# Designing a minibinder against an Apea-like HEPN domain-containing protein

The target was a bacterial Apea-like HEPN domain-containing protein.

Target sequence: MPGNDPDVLAAELFKTFARFEYALKAAEFHKGEGAAEANWRRFAESVAASFEVPASEEFAQAIAYMLANPPKKQIVEGGVLGWNASAPQTDLQSDRVLIYVRRVRNNLFHGGKFNGRWFEPQRSAVLLQHSLTILNACLAASPAVSEAYHNEP

Starting binder sequence: QNIVFKYTPAEAQEILDNDDDPDGELGDYVRIYIFAMNVLERKDLSPEDAQFIREFLVELERMIEEARQ

Structure prediction before any mutation:
């Protein structure tokens, strides 16, 4: 199992996301005909009860952390790259938290670690760990997605 | 652990430099590949972490090859 190293956690998160999005599309959570896209909103709906009544203390703590410490969204404002802490516009806690997890992944690419340095390595490691906890709990809550995830070639 | 990697960081950088859509899927995978190769060069990684990164690089090679087709 990867340790607490931010570089290794970032690699693990990317790998987990890639397999997760494949699993969503391979199960029922796609956007229909055409280019295969994962439907995260429909997936969030399918696991909403699990976010309201988390099965483990680790999952509950990860949800609470994300809600209290939301990752910022990268934006372009006045032609300049910046950061926005605005809350996602969604009626579901599961969808909100999963949008935050996707922000953690996206921030790795733009001004983040995949460009060679950590801005705030301790805080980033905690966000990465909670993101992985949330995704793994979602797999446990969704047998169809978990099956596709573990059978991904 | 006889993993032989398909690309050096310089070869991976050449893929990125020749990519018509460097902000697309291929460019993302290649940037992550270069990142992971650099992580593997660290002397302070545990054997477990190093093995995880080597296996991750193999998966990235598959993803890069699929994206190049």
């Amino acid at each position: 199992m990867p340790g607490n190293d931010p570089d290794v956690l970032a690699a693990e998160l990317f790998k987990t996301f890639a397999r997760f999005e494949y699993a969503l599309k391979a199960a029922e959570f796609h956007k229909g005909e055409g280019a295969a896209e994962a439907n995260w909103r429909r997936f969030a709906e399918s696991v909403a009860a699990s976010f309201e009544v988390p099965a483990s203390e680790e999952f509950a703590q990860a949800i609470a952390y994300m809600l209290a410490n939301p990752p910022k969204k990268q934006i372009v404002e006045g032609g300049v790259l910046g950061w926005n802490a605005s809350a996602p516009q969604t009626d579901l806690q599961s969808d909100r938290v999963l949008i935050y997890v996707r922000r953690v992944r996206n921030n790795l690419f733009h001004g983040g670690k995949f460009n060679g340095r950590w801005f705030e390595p301790q805080r980033s490691a905690v966000l990465l760990q909670h993101s992985l906890t949330i995704l793994n709990a979602c797999l446990a809550a969704s047998p169809a997605v978990s099956e596709a995830y573990h059978n991904e070639p | 652990q006889n993993i032989v990697f398909k690309y050096t960081p310089a070869e991976a950088q050449e893929i990125l430099d020749n990519d018509d859509d460097p902000d697309g899927e291929l460019g993302d995978y290649v940037r992550i590949y270069i990142f992971a190769m650099n992580v593997l060069e660290r002397k302070d990684l545990s054997p477990e972490d190093a093995q995880f990164i080597r296996e991750f690089l193999v998966e990235l090679e598959r993803m890069i090859e699929e994206a190049r087709q």

None of these binders was made or assayed, and every structure and outcome is a computed prediction.

1. The first candidate changed aspartate 28 to methionine in the binder's second helix. It scored above the starting design and became the baseline. Both side chains lay against the target's Phe109, so the gain probably came from giving that aromatic ring a nonpolar neighbour in place of a charged one.

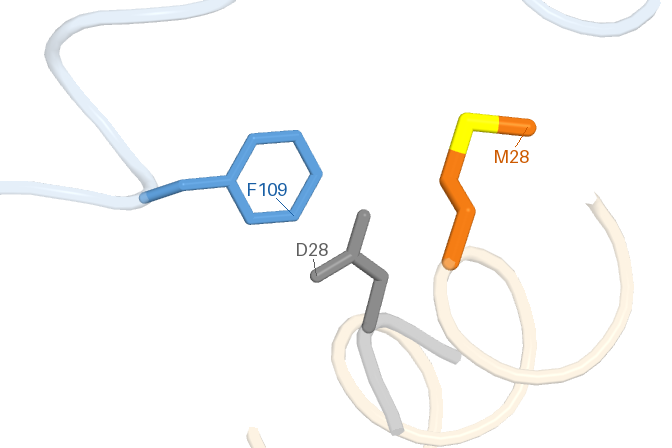
Aspartate 28 to methionine beside target Phe109, with the old side chain in gray, the new one in orange and the target residue in blue. The close-ups each come from a single predicted structure, whose polar contacts are dashed; the text follows the consensus of the predictions, so the two can differ.

2. Leucine 45 to tyrosine, in a binder loop, was paired with aspartate 49 to lysine in the third helix. The pair scored far below the baseline and was dropped. Tyr45 lost the leucine's faint contact with target Asp5 and Val8. Where Asp49 had rested on target Val8, Lys49 formed salt bridges with target Asp5 and Asp7. The binder also shifted, and its Phe35 left target Asp7, Ala11 and Phe14 for Trp118. The new charge pairs may have come at the expense of more useful packing.

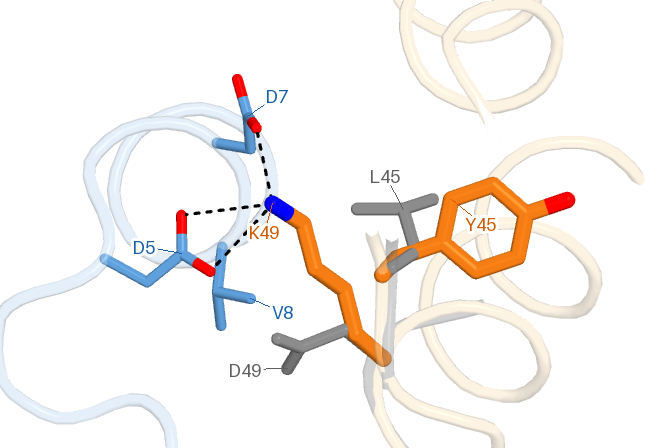
Aspartate 49 to lysine and leucine 45 to tyrosine near target Asp5, Asp7 and Val8, with the old binder laid onto the new pose.

3. Changing glutamate 25 to aspartate in the second helix left the candidate about level with the baseline, which was retained. Glu25 had only grazed target Lys25, and the shorter aspartate made no lasting contact, so there was apparently little to lose.

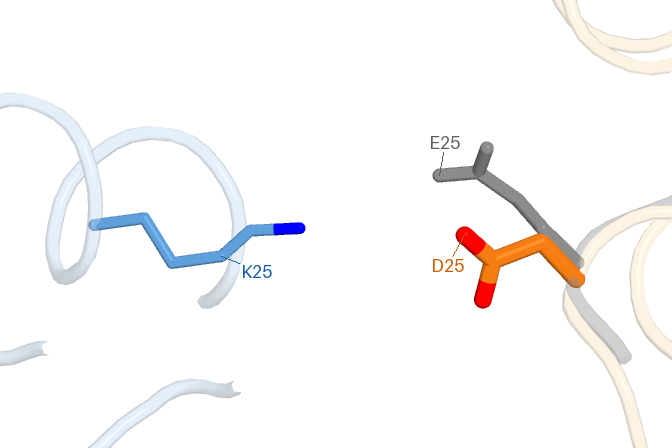
Glutamate 25 to aspartate near target Lys25.

4. This candidate combined leucine 45 to arginine in the loop with isoleucine 53 to leucine, glutamate 59 to tyrosine and arginine 62 to tryptophan in the third helix. It scored far below the baseline and was set aside. Glu59 had formed salt bridges with target Lys15 and Arg19, while sitting near the like charge of Glu152. Tyr59 instead lay against target Ala18, Arg19 and Glu152, hydrogen bonding to the last. The other positions made marginal contact at most, before or after, and no single change could be blamed.

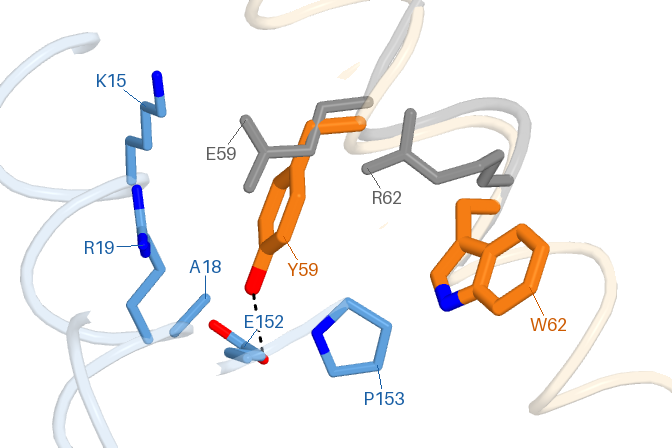
Glutamate 59 to tyrosine and arginine 62 to tryptophan, with target Lys15, Ala18, Arg19, Glu152 and Pro153.

5. With phenylalanine 35 to tryptophan in the second helix and arginine 42 to histidine in the following loop, the binder scored below the baseline, and neither change was kept. In a shifted pose, Trp35 still met target Asp7, Ala10 and Ala11 but exchanged Phe14 for Trp118. His42 lost the arginine's salt bridges to target Asp5 and Asp7, although binder Lys43 picked up one with Asp5. Histidine is shorter and mostly uncharged, which plausibly suited this acidic patch less well, but its effect was not isolated.

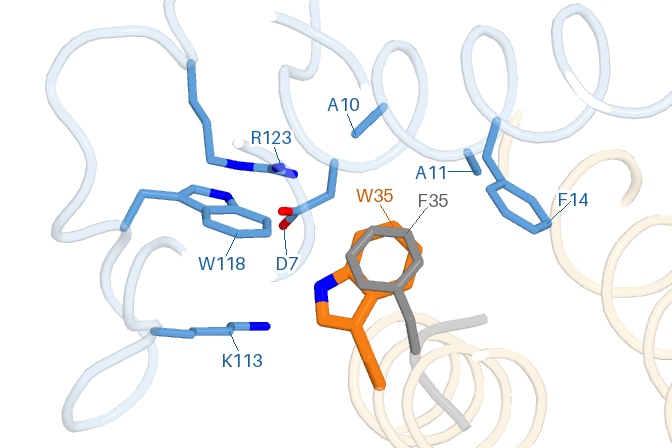
Phenylalanine 35 to tryptophan among target residues including Asp7, Ala10, Ala11, Phe14 and Trp118.

6. Tyrosine 29 to isoleucine, in the second helix, scored about the same as the baseline, so the tyrosine stayed. Its ring had just brushed target Ala18, and isoleucine found no steady partner. The position seemed to contribute little in this design.

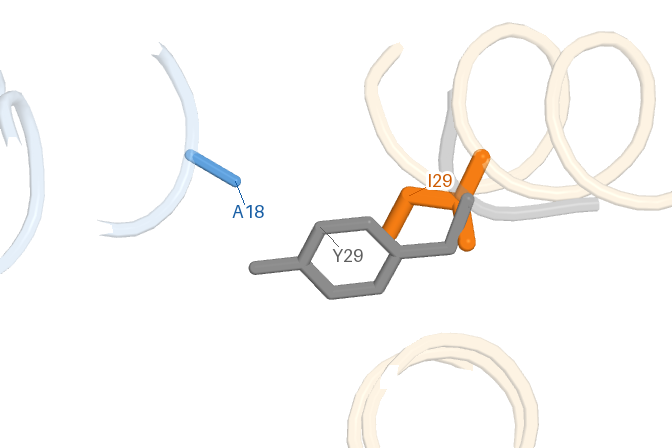
Tyrosine 29 to isoleucine near target Ala18.

7. The second helix then received methionine 28 to phenylalanine, isoleucine 32 to methionine, phenylalanine 35 to tyrosine and valine 39 to isoleucine. Together they scored far below the baseline and were discarded. Phe28 added target Phe14 to the existing Phe109 contact, while Met32 kept target Phe14 but traded Phe109 for Ala11. Tyr35 hydrogen bonded to the backbone of target Asp7, lost Ala11 and gained Phe114, and position 39 stayed on target Asp7. Several altered neighbours on one helix face may have fitted poorly together, but the contacts gave no clear explanation.

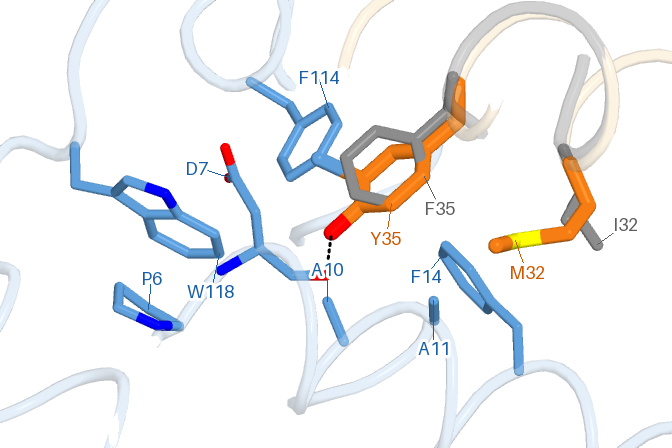
Phenylalanine 35 to tyrosine and isoleucine 32 to methionine, with target residues including Asp7, Ala10, Ala11, Phe14 and Phe114.

8. In the third helix, phenylalanine 56 to leucine came with glutamate 59 to aspartate, arginine 62 to lysine and methionine 63 to isoleucine. The candidate scored far below the baseline and went no further. Leu56 no longer reached target Phe14, and Asp59 kept the salt bridge to target Lys15 but lost the one to Arg19. Positions 62 and 63 remained peripheral, while binder Phe52 came away from target Ala11 and Lys15. Any of these losses could have mattered.

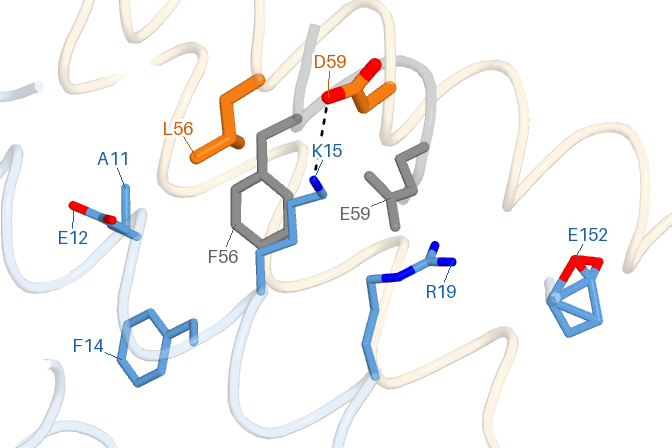
Phenylalanine 56 to leucine and glutamate 59 to aspartate, with target residues including Ala11, Phe14, Lys15 and Arg19.

9. Phenylalanine 56 to leucine was next made alone. It too scored far below the baseline, so Phe56 was retained. Leucine preserved the contacts with target Ala11 and Lys15 but lost Phe14. A hydrophobic side chain was evidently not enough, and the reach and flat face of the ring probably mattered. This change could by itself have accounted for much of the previous candidate's drop.

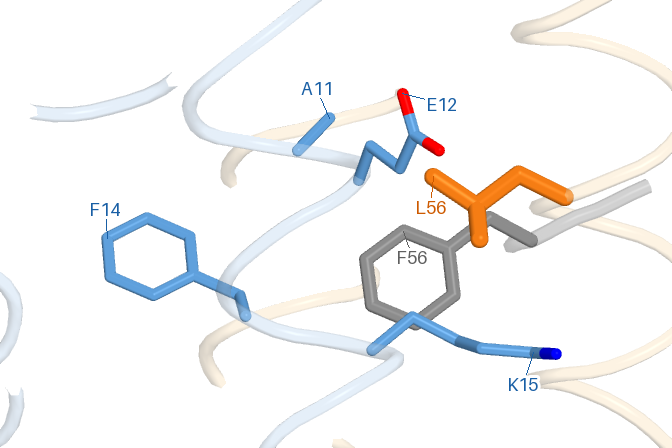
Phenylalanine 56 to leucine beside target Ala11, Glu12, Phe14 and Lys15.

10. At the same site, phenylalanine 56 to methionine scored far below the baseline and was also rejected. Met56 touched target Ala11, Glu12 and Lys15 but missed Phe14. The binder moved, bringing its Met28 and Tyr29 onto target Ala18 while pulling its Ile32 off target Phe109 and its Phe52 off target Ala11 and Lys15. Both replacements for Phe56 had lost target Phe14, strengthening the inference that these rings helped anchor the interface.

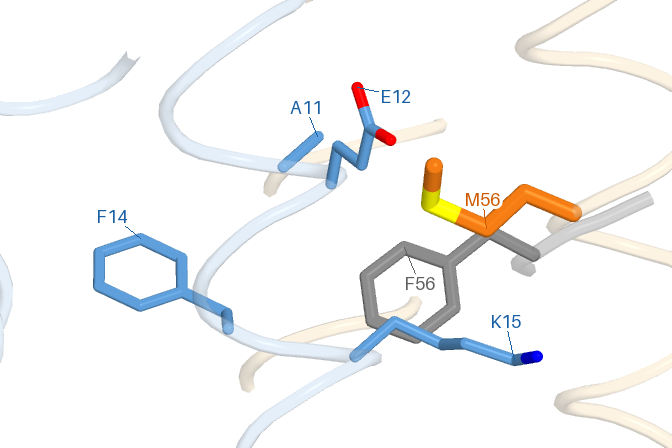
Phenylalanine 56 to methionine beside target Ala11, Glu12, Phe14 and Lys15.

11. Isoleucine 32 to serine in the second helix was paired with methionine 63 to phenylalanine in the third. This candidate scored above the baseline and replaced it. Met63 had only skimmed target Ala18 and Glu152, whereas Phe63 settled against Ala18 and Arg19. The smaller Ser32 kept target Phe14 but gave up Phe109. Elsewhere, binder Tyr29 gained target Ala18 and binder Phe35 lost target Ala11. A ring covering alanine's methyl group and arginine's long side chain was a plausible source of the gain, though the serine may have contributed.

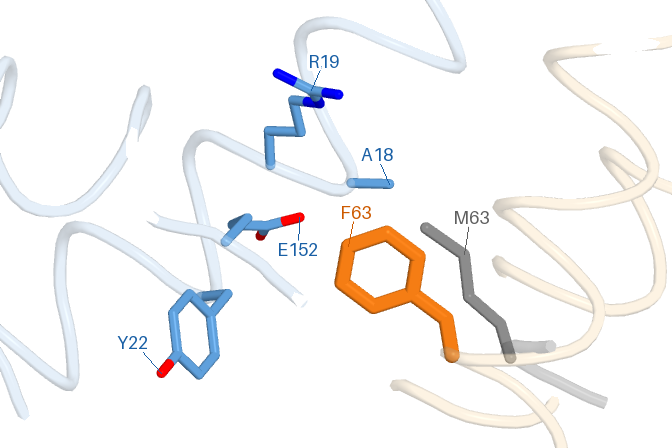
Methionine 63 to phenylalanine, with target Ala18, Arg19, Tyr22 and Glu152.

12. Glutamate 25 to isoleucine in the second helix accompanied phenylalanine 56 to methionine, phenylalanine 63 to tyrosine and glutamate 66 to leucine in the third. The result scored far below the baseline and was not kept. In the baseline, Glu25 had formed a salt bridge with target Lys25, both rings had been seated on the target, and Glu66 had lightly touched target Pro153. The new binder could not be placed reliably, so its contacts were unknown. Met56 was a reasonable suspect, having already done badly alone.

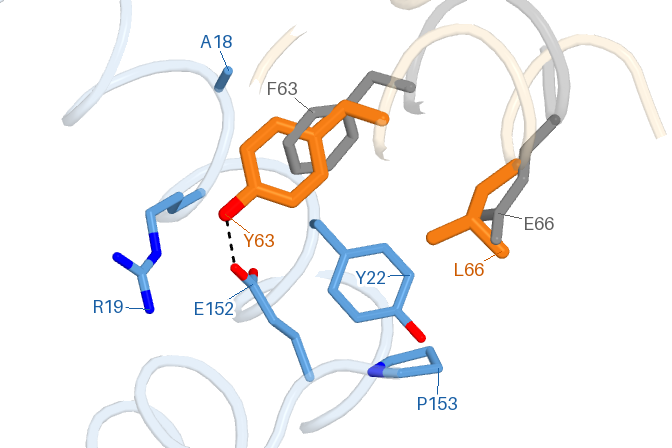
Phenylalanine 63 to tyrosine and glutamate 66 to leucine, with target Ala18, Arg19, Tyr22, Glu152 and Pro153.

13. The next candidate carried glutamate 25 to aspartate, methionine 28 to phenylalanine, valine 30 to leucine and alanine 36 to leucine, all in the second helix. It scored above the baseline, and all four changes were carried forward. Where Met28 had met target Phe109, Phe28 also reached Phe14, Phe17, Ala18 and Arg105. Leu36 extended to target Ala11 and Phe14, which the alanine had not engaged. Asp25 kept the salt bridge to target Lys25, though near the like charge of Glu21, and position 30 stayed off the interface. Fuller packing around the target's aromatic residues probably outweighed the contacts lost by binder Phe35, Phe56 and Glu59 with target Asp7, Ala11 and Lys15, respectively. Phe28 had also appeared in candidate 7, so it did not guarantee a gain.

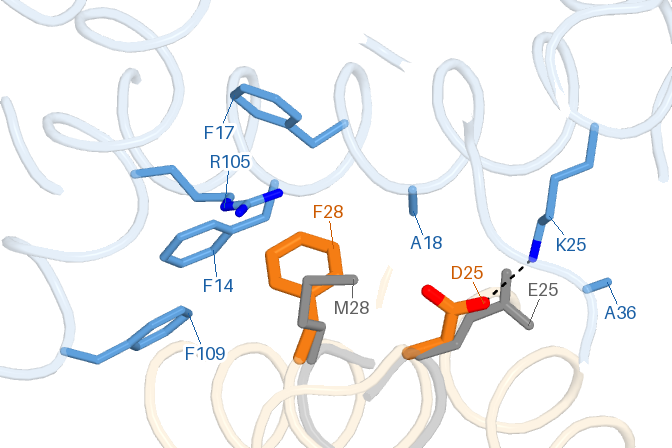
Methionine 28 to phenylalanine and glutamate 25 to aspartate, with target residues including Phe14, Phe17, Ala18, Lys25, Arg105 and Phe109.

14. Phenylalanine 35 to tryptophan in the second helix and phenylalanine 63 to tryptophan in the third scored roughly even with the baseline, which stood. Trp35 kept target Ala10, Phe14, Phe109, Lys113 and Trp118, adding Asp7 and a hydrogen bond to the backbone of Leu108. Trp63 stayed on target Ala18 and exchanged Pro153 for Arg19. The larger rings were accommodated, but the extra contacts brought no clear predicted benefit.

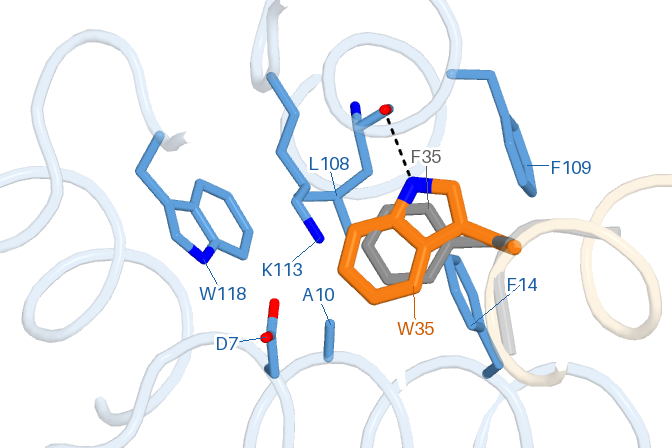
Phenylalanine 35 to tryptophan among target Asp7, Ala10, Phe14, Leu108, Phe109, Lys113 and Trp118.

15. A candidate with leucine 45 to methionine in the loop and arginine 62 to lysine in the third helix scored on a par with the baseline and was not adopted. Met45 grazed target Val8 as leucine had, and Lys62 lost a faint contact with target Pro153. Both were conservative changes at the rim, which likely explained the indifference.

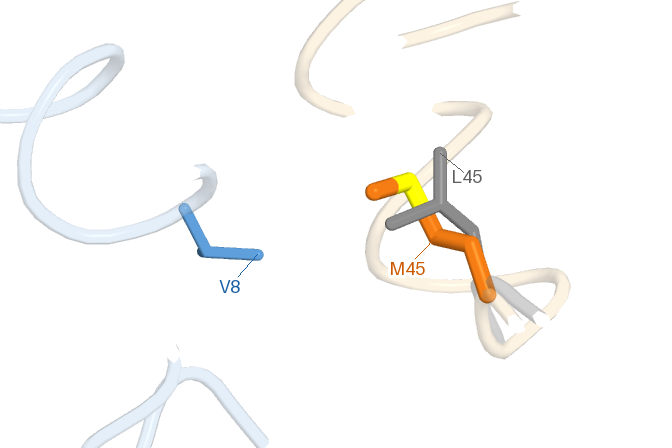
Leucine 45 to methionine near target Val8.

16. Changing glutamate 59 to glycine in the third helix made no appreciable difference, and the baseline remained. Glycine removed the salt bridge to target Arg19 and put nothing in its place. That pair seemed dispensable here, perhaps because water competes well for charged groups at the edge of an interface.

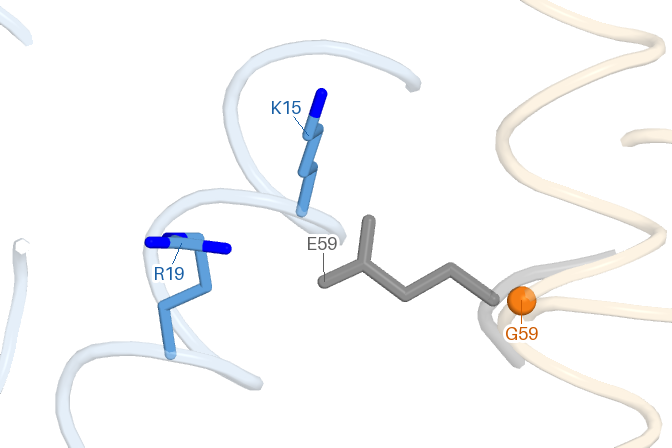
Glutamate 59 to glycine near target Lys15 and Arg19.

17. Arginine 62 to asparagine, in the third helix, scored about level with the baseline, so the arginine was kept. Only a glancing contact with target Pro153 disappeared, again suggesting a minor role for this position.

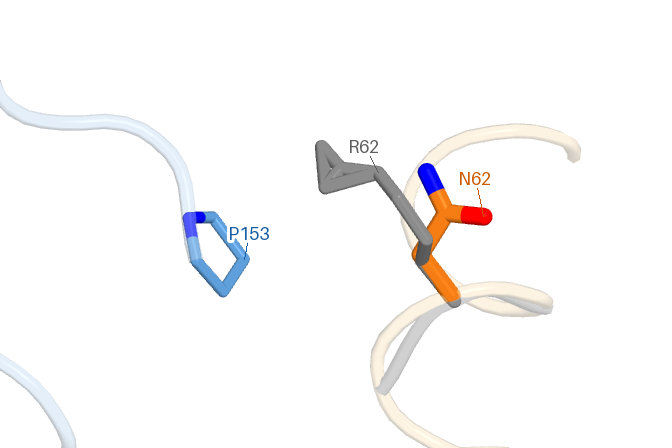
Arginine 62 to asparagine near target Pro153.

The best design overall was candidate 13, which scored far above the start and had a confidently predicted interface. It differed from the starting binder by Asp25, Phe28, Leu30, Ser32, Leu36 and Phe63.

Final binder sequence: QNIVFKYTPAEAQEILDNDDDPDGDLGFYLRSYIFLMNVLERKDLSPEDAQFIREFLVELERFIEEARQ

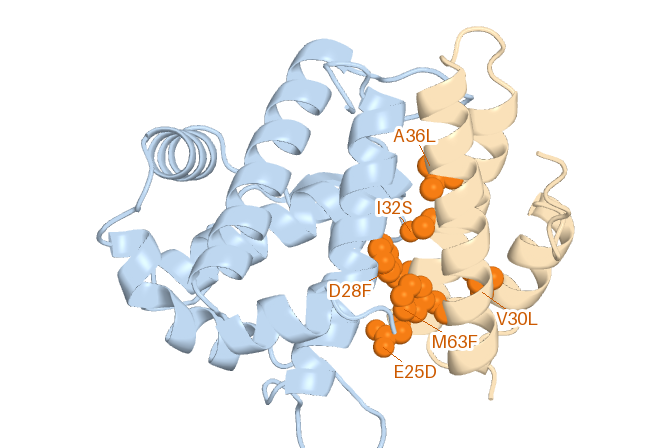
The whole final complex, with the target in pale blue, the binder in pale orange and the side chains that differ from the start as orange spheres.

The predictions favored a binder whose second and third helices covered the target's nonpolar surface around Ala11, Phe14, Ala18 and Phe109. The clearest requirement was phenylalanine at binder position 56, against target Phe14. Around it, the best design placed aromatic rings at 28, 35, 52 and 63, leucine at 36 and a small serine at 32, although their separate contributions were not established. At the edges, binder Arg42 paired with target Asp5 and Asp7, and an acidic residue at binder position 25 paired with target Lys25. Binder positions 29, 59 and 62 tolerated the single changes tried.

The predictions argued against leucine or methionine at binder position 56, and preferred a nonpolar side chain to aspartate at 28. Less directly, they cautioned against removing the positive charge at 42 or reversing the charge at 49. Above all, they favored preserving the packing around target Phe14 over collecting extra salt bridges or hydrogen bonds.